Student: The target is Orf85: MKVKLFEESASKYLEDAINDFLEKEGPLTIEKIKYQVTPWDMGDSGLAFSALMIYEKYDRDEMNYEFKDVIDE

The starting antibody Fv is: VH: QVQLVQSGAEVKKPGSSVKVSCKASGYTFTIYGISWVRQAPGQGLEWMGRIILHLGTTNYAQKFQGRVTITADKSTSTAYMELSSLRSEDTAVYYCARNLHPFAARIVLGYWGQGTTVTVSS VL: QSVLTQPPSASGTPGQRVTISCSGSSSKIAKYGINWYQQLPGTAPKLLIYDNDERDRGVPDRFSGSKSGTSASLAISGLQSEDEADYYCAAYDYRLEALVFGGGIKLTVL

Co-folded model of the target and the binder:
Amino acid sequence: MKVKLFEESASKYLEDAINDFLEKEGPLTIEKIKYQVTPWDMGDSGLAFSALMIYEKYDRDEMNYEFKDVIDE
Amino acid sequence: QVQLVQSGAEVKKPGSSVKVSCKASGYTFTIYGISWVRQAPGQGLEWMGRIILHLGTTNYAQKFQGRVTITADKSTSTAYMELSSLRSEDTAVYYCARNLHPFAARIVLGYWGQGTTVTVSS
Amino acid sequence: QSVLTQPPSASGTPGQRVTISCSGSSSKIAKYGINWYQQLPGTAPKLLIYDNDERDRGVPDRFSGSKSGTSASLAISGLQSEDEADYYCAAYDYRLEALVFGGGIKLTVL
Repeated sequence: MKVKLFEESASKYLEDAINDFLEKEGPLTIEKIKYQVTPWDMGDSGLAFSALMIYEKYDRDEMNYEFKDVIDE
Repeated sequence: QVQLVQSGAEVKKPGSSVKVSCKASGYTFTIYGISWVRQAPGQGLEWMGRIILHLGTTNYAQKFQGRVTITADKSTSTAYMELSSLRSEDTAVYYCARNLHPFAARIVLGYWGQGTTVTVSS
Repeated sequence: QSVLTQPPSASGTPGQRVTISCSGSSSKIAKYGINWYQQLPGTAPKLLIYDNDERDRGVPDRFSGSKSGTSASLAISGLQSEDEADYYCAAYDYRLEALVFGGGIKLTVL
């Protein structure tokens, strides 16, 4: 079980970050995503867009290594 | 108003290290990323890495991995960049820059320090 | 993998509209917001445009940004002598977790 935290200043960029992570990591099973939008006011003001992803990563390469040894060109 | 004031120029010998400071003021220090960017004479901008304190996140460009260390001190609102095993090609102006947006992983460098010249020569 | 390409130089005359280009070598960098930085001679860079077309505070309306496909453009209308500077495009690459700068373009105002 693994977790990944995402944080961005707009929902579009949070979505981009999540999708890019999924593409980079390849096959995985998402157990849960917790999404939160939090207002902040620290001289300036805005919204923080965050997500916590809890996931499992498949290791399909280990299961397919025998095909690589057997397959002729 | 946001201000980033860097330490003064350094002259270093090859093989040594340099540590440049960047004193931040005018904002909540811990929620914005601070990047370090260098520029060799007559060359373009080169991103070296960044730190975001509230996330405990430090990221380095592949080229500098193993030689650069970026740290920060909350109590003084100061970021540091240390570059080790200096070579002549490390001669450059080094900038710190604060991210435009807080609570964001993407990097948009909205505020810049004045730059610190580091010269590496025998 | 992610590379931003800019021509090394451009020129224009006062009052003209000049367009400065930046192209990506990867379709993934094209989906991210492109930022533009101006560096006047002897000074630190300054943010002009972020997220393709958003002007930073205090940046005159004559600076505008756009993106189409894997190419981004910075347009400067009503060109002035003080616009003579180096201009850099940049994008954040979520895979590398790194900011990538283009090589920069020197704009000369003739």

Tutor: The structures and binding effects here are predictions, not measurements, and may be mistaken.

Student: I number each chain sequentially, with H: for heavy, L: for light and no prefix for the target. The first design is H:A104S + L:R95S. H:A104, in CDR-H3, rests against E8, while L:R95, in CDR-L3, forms a salt bridge with E23 and a backbone hydrogen bond to K24. Does the pair compromise binding relative to the start?

Tutor: No, it is predicted to match it, so the start remains the parent sequence. H:S104 hydrogen-bonds to E8, and L:S95 keeps the K24 bond but loses the salt bridge. H:R106 and L:Y94 lose hydrogen bonds to E8, so gains and losses may cancel.

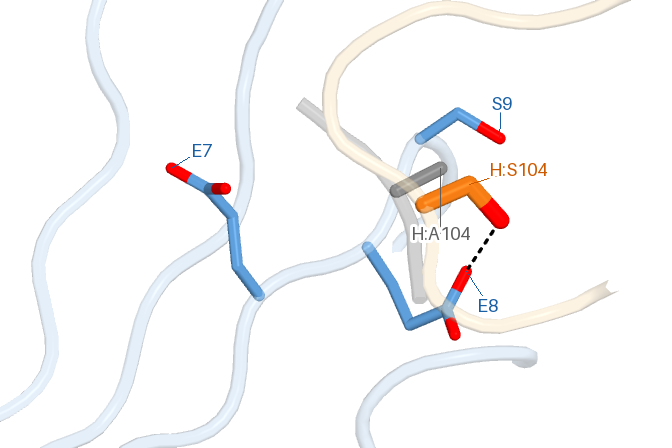
H:A104S beside E7, E8 and S9, with the old side chain gray, the new one orange and target residues blue. In every panel, a dashed line is a polar contact in that particular model; the text goes by what most predictions agree on, which may be fewer bonds.

Student: H:F103 lies against E7, W40 and A48 and pairs backbones with E8. L:Y94 touches E8, A17 and D20 and hydrogen-bonds to E8 and the Y13 backbone. Does H:F103R + L:Y94H weaken binding?

Tutor: Yes, in the prediction it does, and the parent sequence stays. No reliable bound arrangement emerges. Losing well-packed aromatic rings is a plausible cause, though neither replacement can be singled out.

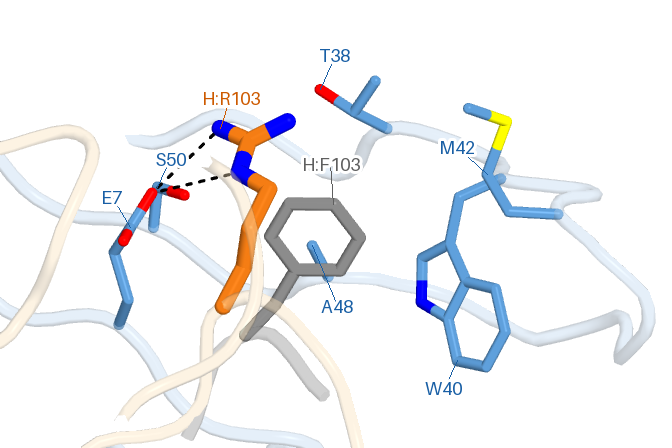
H:F103R with target residues E7, T38, W40, M42, A48 and S50.

Student: L:Y32, in CDR-L1, leans on and hydrogen-bonds to the helical residue D20. Can you estimate whether L:Y32E improves, impairs or maintains binding?

Tutor: It likely maintains predicted binding, and is not kept. The glutamate sits near the similarly charged D20, but L:K28 gains a salt bridge to D20, which may offset the repulsion.

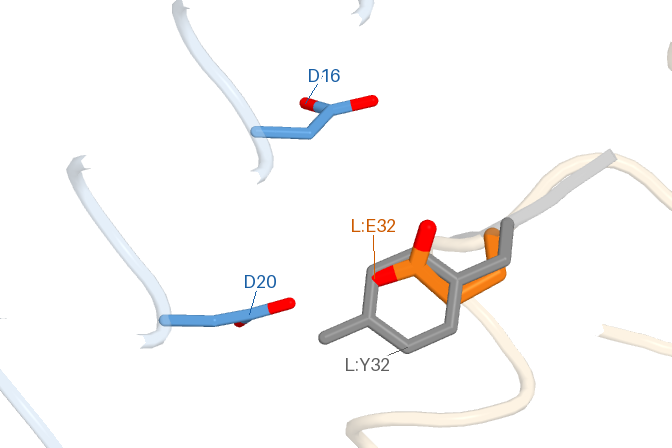
L:Y32E with target residues D16 and D20.

Student: H:P102 sits against W40, and the H:A105 backbone hydrogen-bonds with E7 and E8. Is the effect of H:P102F + H:A105S on affinity positive, negative or null?

Tutor: Negative, as computed, so both are dropped. The new contacts are uncertain. Proline restricts the backbone and may hold CDR-H3 in a shape that fits the target's strands, but the serine could also contribute.

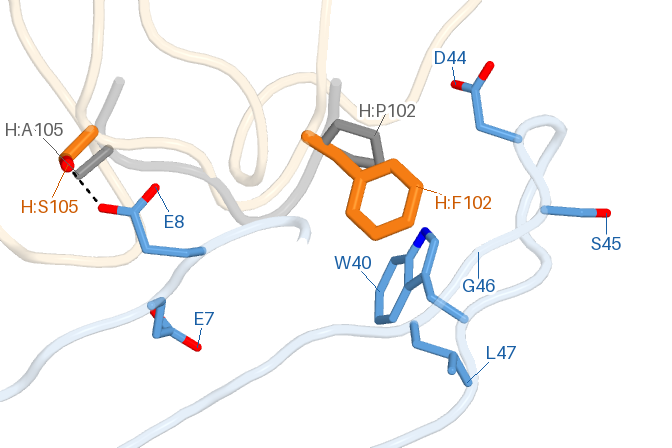
H:P102F + H:A105S with target residues including E7, E8 and W40.

Student: H:R106 touches E8 and Y13, hydrogen-bonds to S9, and holds E8 through a salt bridge and a backbone hydrogen bond. How would you characterise the impact of H:R106L on the bound state?

Tutor: Its modelled stability is about the same, and the parent sequence stands. Leucine retains the backbone bond and Y13 packing, while L:D51 gains a salt bridge to K12. The arginine's charge seems dispensable, or at least compensated.

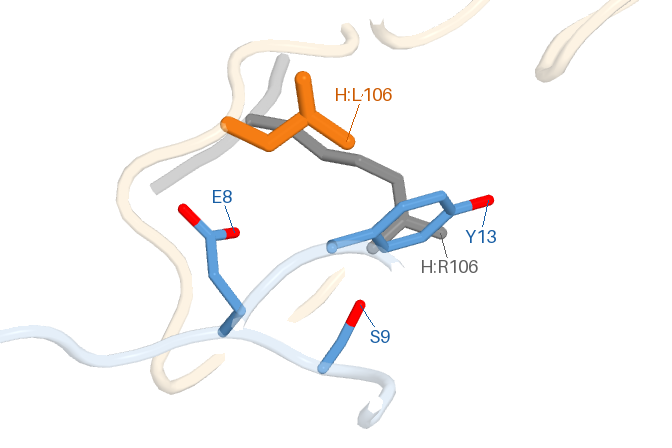
H:R106L with target residues E8, S9 and Y13.

Student: Back to L:R95, with its E23 salt bridge and backbone bond to K24. Does binding survive L:R95S alone intact?

Tutor: Yes, it is predicted to, though the replacement is not adopted. The K24 bond persists. The salt bridge goes, as do those from L:K28 to E23 and L:K31 to D20, suggesting that these charge pairs add little net stability.

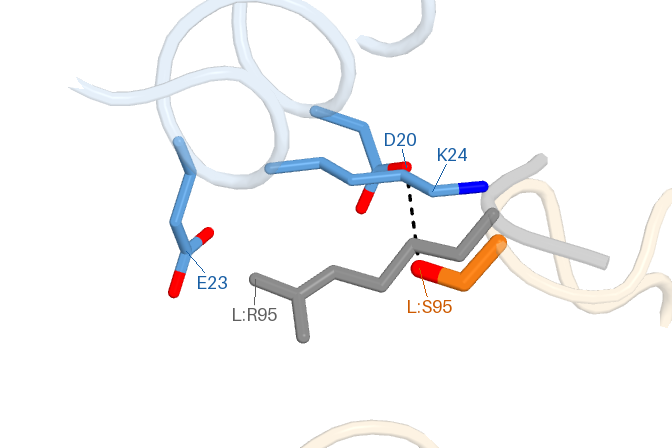
L:R95S with target residues D20, E23 and K24.

Student: H:Y32, in CDR-H1, only grazes W40, whereas H:F103 nestles against E7, W40 and A48. Does H:Y32K + H:F103L compromise binding relative to the parent sequence?

Tutor: Yes, it is expected to, and both are discarded. The Fv cannot be placed with confidence. Leucine may be a poor substitute for a flat ring beside W40, although the new lysine could equally be responsible.

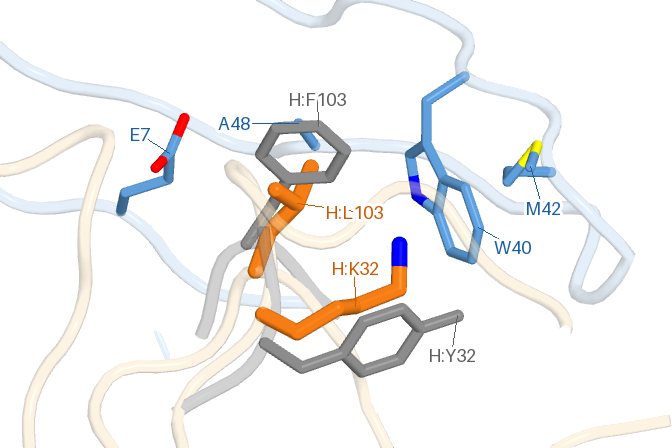
H:Y32K + H:F103L with target residues E7, W40, M42 and A48.

Student: L:R95 still pairs with E23 and bonds to K24. Does L:R95H weaken binding?

Tutor: No, it strengthens predicted binding, and this design becomes the parent sequence. Histidine packs against K24 and makes a backbone hydrogen bond to D20, while L:Y32 gains contact with D16. Since serine also removes the charge without any benefit, the ring's fit against the helix is the likelier explanation.

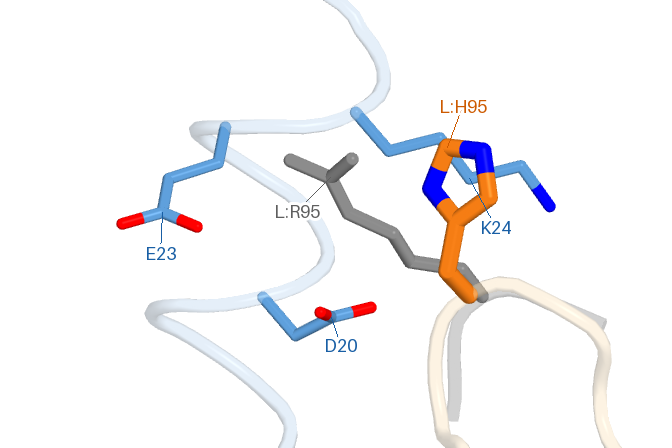
L:R95H with target residues D20, E23 and K24.

Student: In this parent sequence, H:A104 just brushes E7, E8 and S9, and H:A105 pairs backbones with E7. Would you estimate that H:A104E + H:A105Q improves, impairs or maintains binding?

Tutor: It likely improves it, by the prediction, and both carry forward. H:Q105 keeps the backbone pairing, lies along F6 and E7, and adds a hydrogen bond to the E7 backbone. H:E104 touches and hydrogen-bonds to S9, although it sits near the negative E8. The longer side chains may cover the strand and adjoining loop well enough to outweigh that repulsion, but their separate shares are unknown.

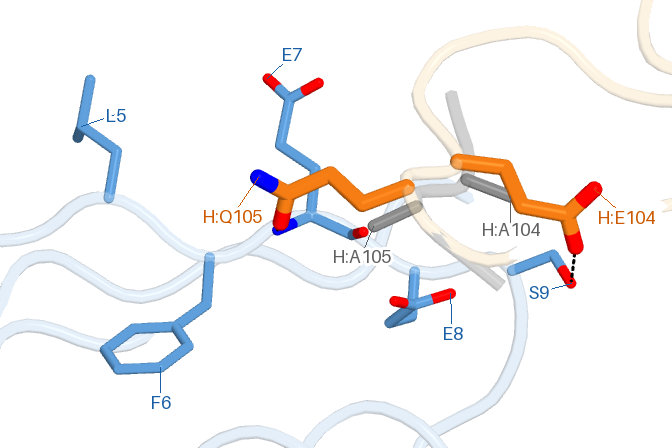
H:A104E + H:A105Q with target residues L5 through S9.

Student: H:P102 contacts W40, and L:D51, in CDR-L2, touches and hydrogen-bonds to Y13. Is the effect of H:P102W + L:D51F on affinity positive, negative or null?

Tutor: Strongly negative in the prediction, so neither is kept. There is no dependable pose to inspect. Tryptophan may crowd the W40 surface, and a phenylalanine side chain cannot reproduce the hydrogen bond to Y13.

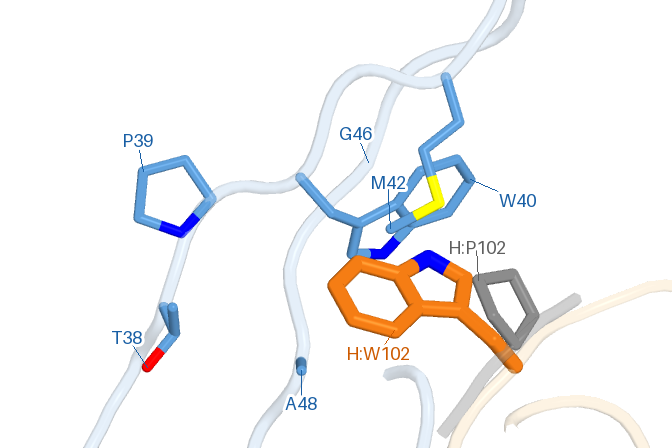
H:P102W laid onto the parent sequence's pose, with target residues including W40, M42 and A48.

Student: H:E104 bonds to S9 near E8, and L:Y94 now rests on A17, D20 and F21. What is the impact of H:E104Y + L:Y94R on the bound state?

Tutor: The modelled bound state is greatly destabilised, and the parent sequence stays. H:Y104 reaches W40 and L47, with hydrogen bonds to both, but L:R94 retains only A17. H:H54 and H:Q105 also lose their packing against E7. The new contacts apparently cannot make up for those lost on helix and strand.

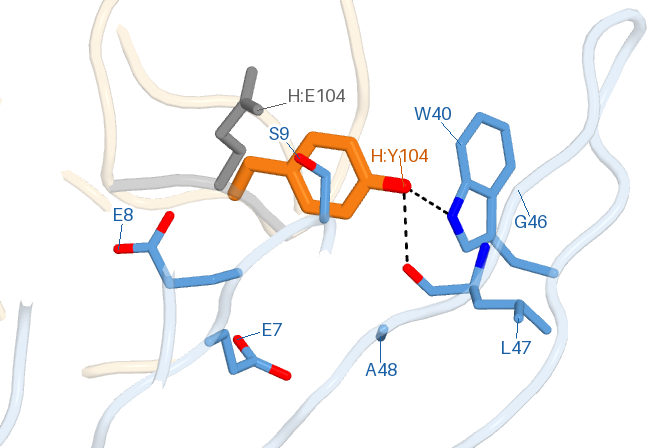
H:E104Y with target residues including E8, S9, W40 and L47.

Student: Starting from those same contacts, H:E104 at S9 and L:Y94 on the helix, does binding survive H:E104D + L:Y94F intact?

Tutor: No, computed binding weakens sharply, and both are dropped. H:D104 still bonds to S9 and now touches Y13, but L:F94 keeps only D20 and the Fv shifts on the target. A shorter acid, a missing hydroxyl or both may change how it seats, conservative as these replacements look.

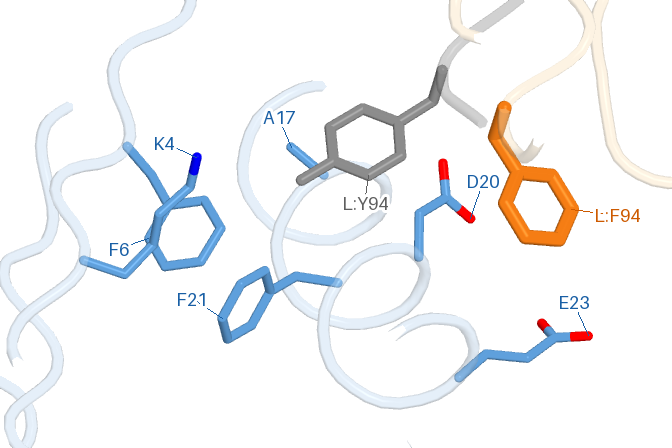
L:Y94F with target residues including A17, D20 and F21.

Student: Take L:Y94K alone, replacing the ring that covers A17, D20 and F21. Does it compromise binding relative to the parent sequence?

Tutor: Yes, predicted binding suffers, so tyrosine stays. Lysine reaches A17 and D20 but loses F21. This isolates the position, and suggests that tyrosine's fit across the helix is worth more than a positive charge near D20.

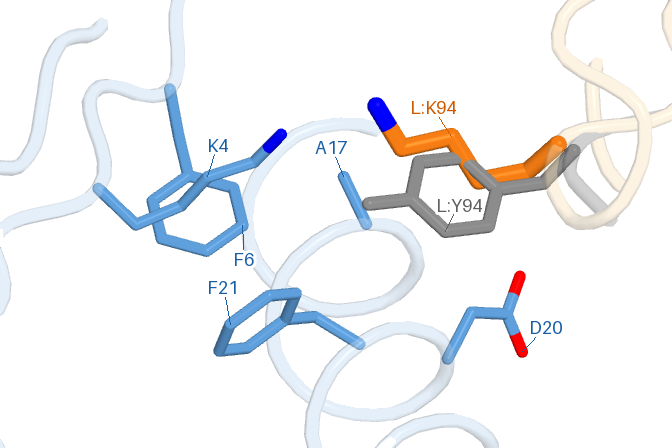
L:Y94K with target residues K4, F6, A17, D20 and F21.

Student: H:E104 touches and bonds to S9, while H:95's light-chain counterpart, L:H95, lies against K24 with a backbone bond to it. Does H:E104S + L:H95S weaken binding?

Tutor: Yes, it is predicted to, and neither is retained. H:S104 bonds to E8 instead, and L:S95 keeps the backbone bond without the packing. Neighbouring H:Q105 also loses its F6 contact and its hydrogen bonds to E7. The serines seem to undo contacts acquired in the earlier improvements.

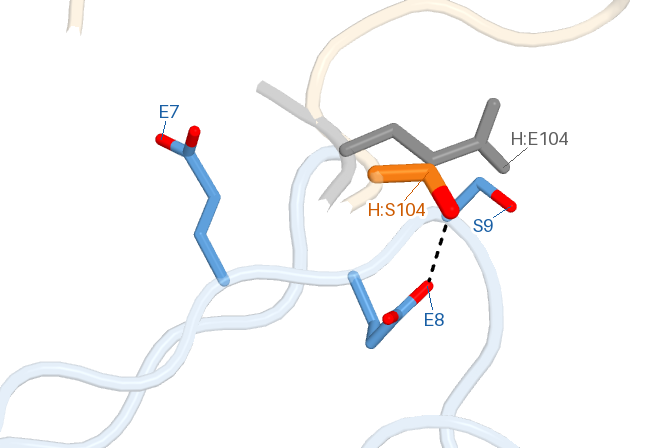
H:E104S with target residues E7, E8 and S9.

Student: H:T30, in CDR-H1, has no lasting contact with the target. Can you estimate whether H:T30S improves, impairs or maintains binding?

Tutor: It likely maintains modelled binding, and the parent sequence is unchanged. Serine makes no consistent contact either, so the lost methyl group probably matters little.

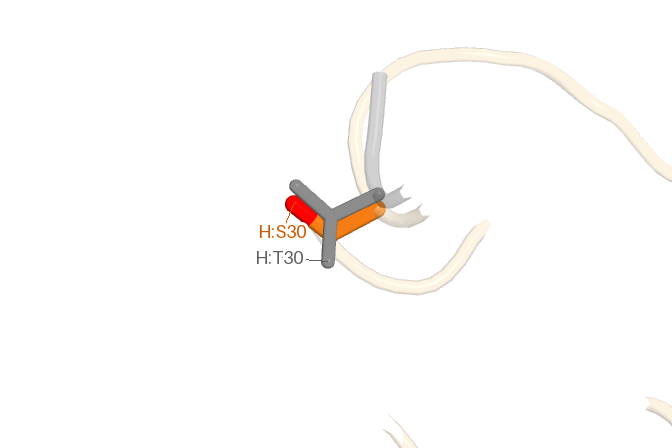
H:T30S, with no target residue near enough to draw.

Student: H:I31 rests on M42, while L:A30, in CDR-L1, does not consistently touch the target. Is the effect of H:I31V + L:A30G on affinity positive, negative or null?

Tutor: Positive, as predicted, and this becomes the parent sequence. Valine still meets M42, and glycine remains without a regular partner. H:T28 regains contact with M42, and L:K28 its salt bridge to E23. The smaller residues may let the loops settle, but their own contacts do not explain the gain.

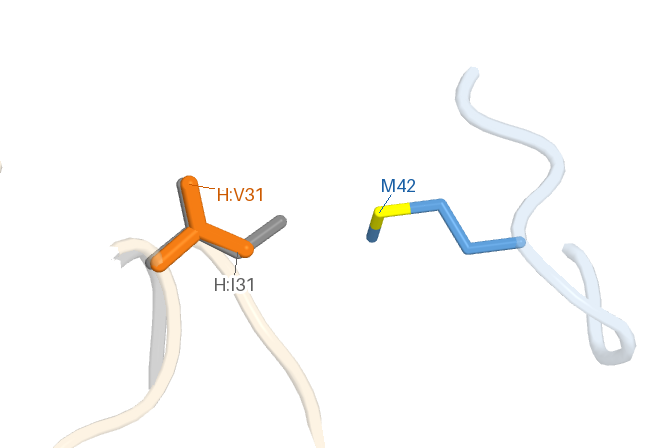
H:I31V with target residue M42.

Student: H:Y32 now touches M42. L:Y32 lies across Y13, D16 and A17, hydrogen-bonding to D20 and the backbones of D16 and A17. How would you characterise the impact of H:Y32K + L:Y32K on the bound state?

Tutor: It is severely destabilised in the prediction, so both tyrosines stay. No trustworthy pose results. Flexible lysines probably cannot replace the rings' packing, even near an acidic helix. Since L:Y32E is tolerated in the starting design, the loss cannot simply be assigned to the light chain.

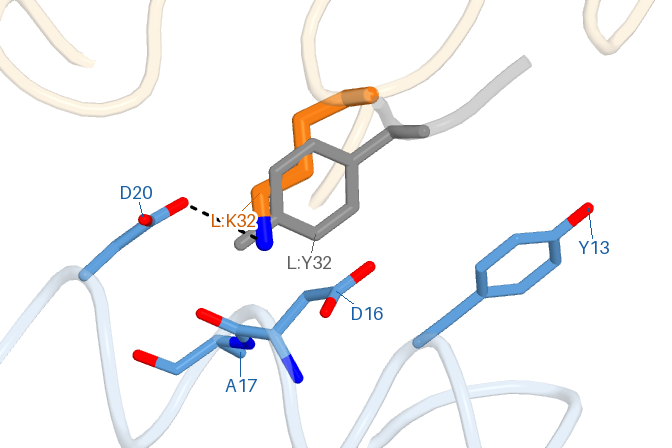
L:Y32K with target residues Y13, D16, A17 and D20.

Student: L:K31 lies against D16 and D20, with a salt bridge to D20 and a backbone hydrogen bond to K12. Does binding survive L:K31W intact?

Tutor: No, it is expected to weaken, and lysine is retained. Tryptophan finds no stable contact, and neighbouring L:Y32 loses its Y13 packing and D16 backbone bond. A slender positive side chain probably suits this acidic patch better than a bulky ring.

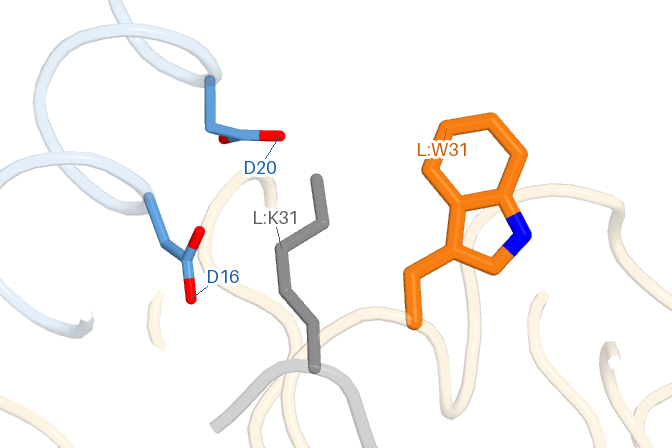
L:K31W with target residues D16 and D20.

Student: Which design comes out best overall?

Tutor: The one carrying H:I31V + H:A104E + H:A105Q + L:A30G + L:R95H. It is predicted to bind far better than the start, with a confidently modelled interface. Its sequence is: VH: QVQLVQSGAEVKKPGSSVKVSCKASGYTFTVYGISWVRQAPGQGLEWMGRIILHLGTTNYAQKFQGRVTITADKSTSTAYMELSSLRSEDTAVYYCARNLHPFEQRIVLGYWGQGTTVTVSS VL: QSVLTQPPSASGTPGQRVTISCSGSSSKIGKYGINWYQQLPGTAPKLLIYDNDERDRGVPDRFSGSKSGTSASLAISGLQSEDEADYYCAAYDYHLEALVFGGGIKLTVL

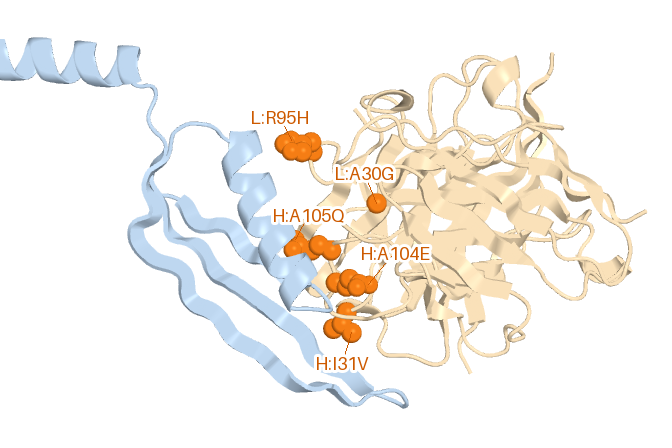
The final complex, with the target pale blue, the binder pale orange and side chains that differ from the start as orange spheres.

Student: What does this target want from a binder?

Tutor: On the strands, the predictions favor compact H:P102 and aromatic H:F103 against W40, with H:T28, H:V31 and H:Y32 around M42. They also favor the long polar pair H:E104 and H:Q105, which reach S9, F6 and E7.

On the helix, they favor tyrosine at L:94 over A17, D20 and F21, histidine at L:95 against K24, and lysine at L:31 beside D16 and D20. L:Y32 and L:D51 add packing and hydrogen bonds around Y13.

They disfavor lysine at L:94 and tryptophan at L:31. Bulky rings at H:102, loss of the H:F103 ring and lysine at H:32 also look risky, though that evidence comes only from paired replacements. The starting arginine salt bridges at H:106 and L:95 appear expendable, so despite this acidic surface, the predictions favor close fit and hydrogen bonding over added positive charge.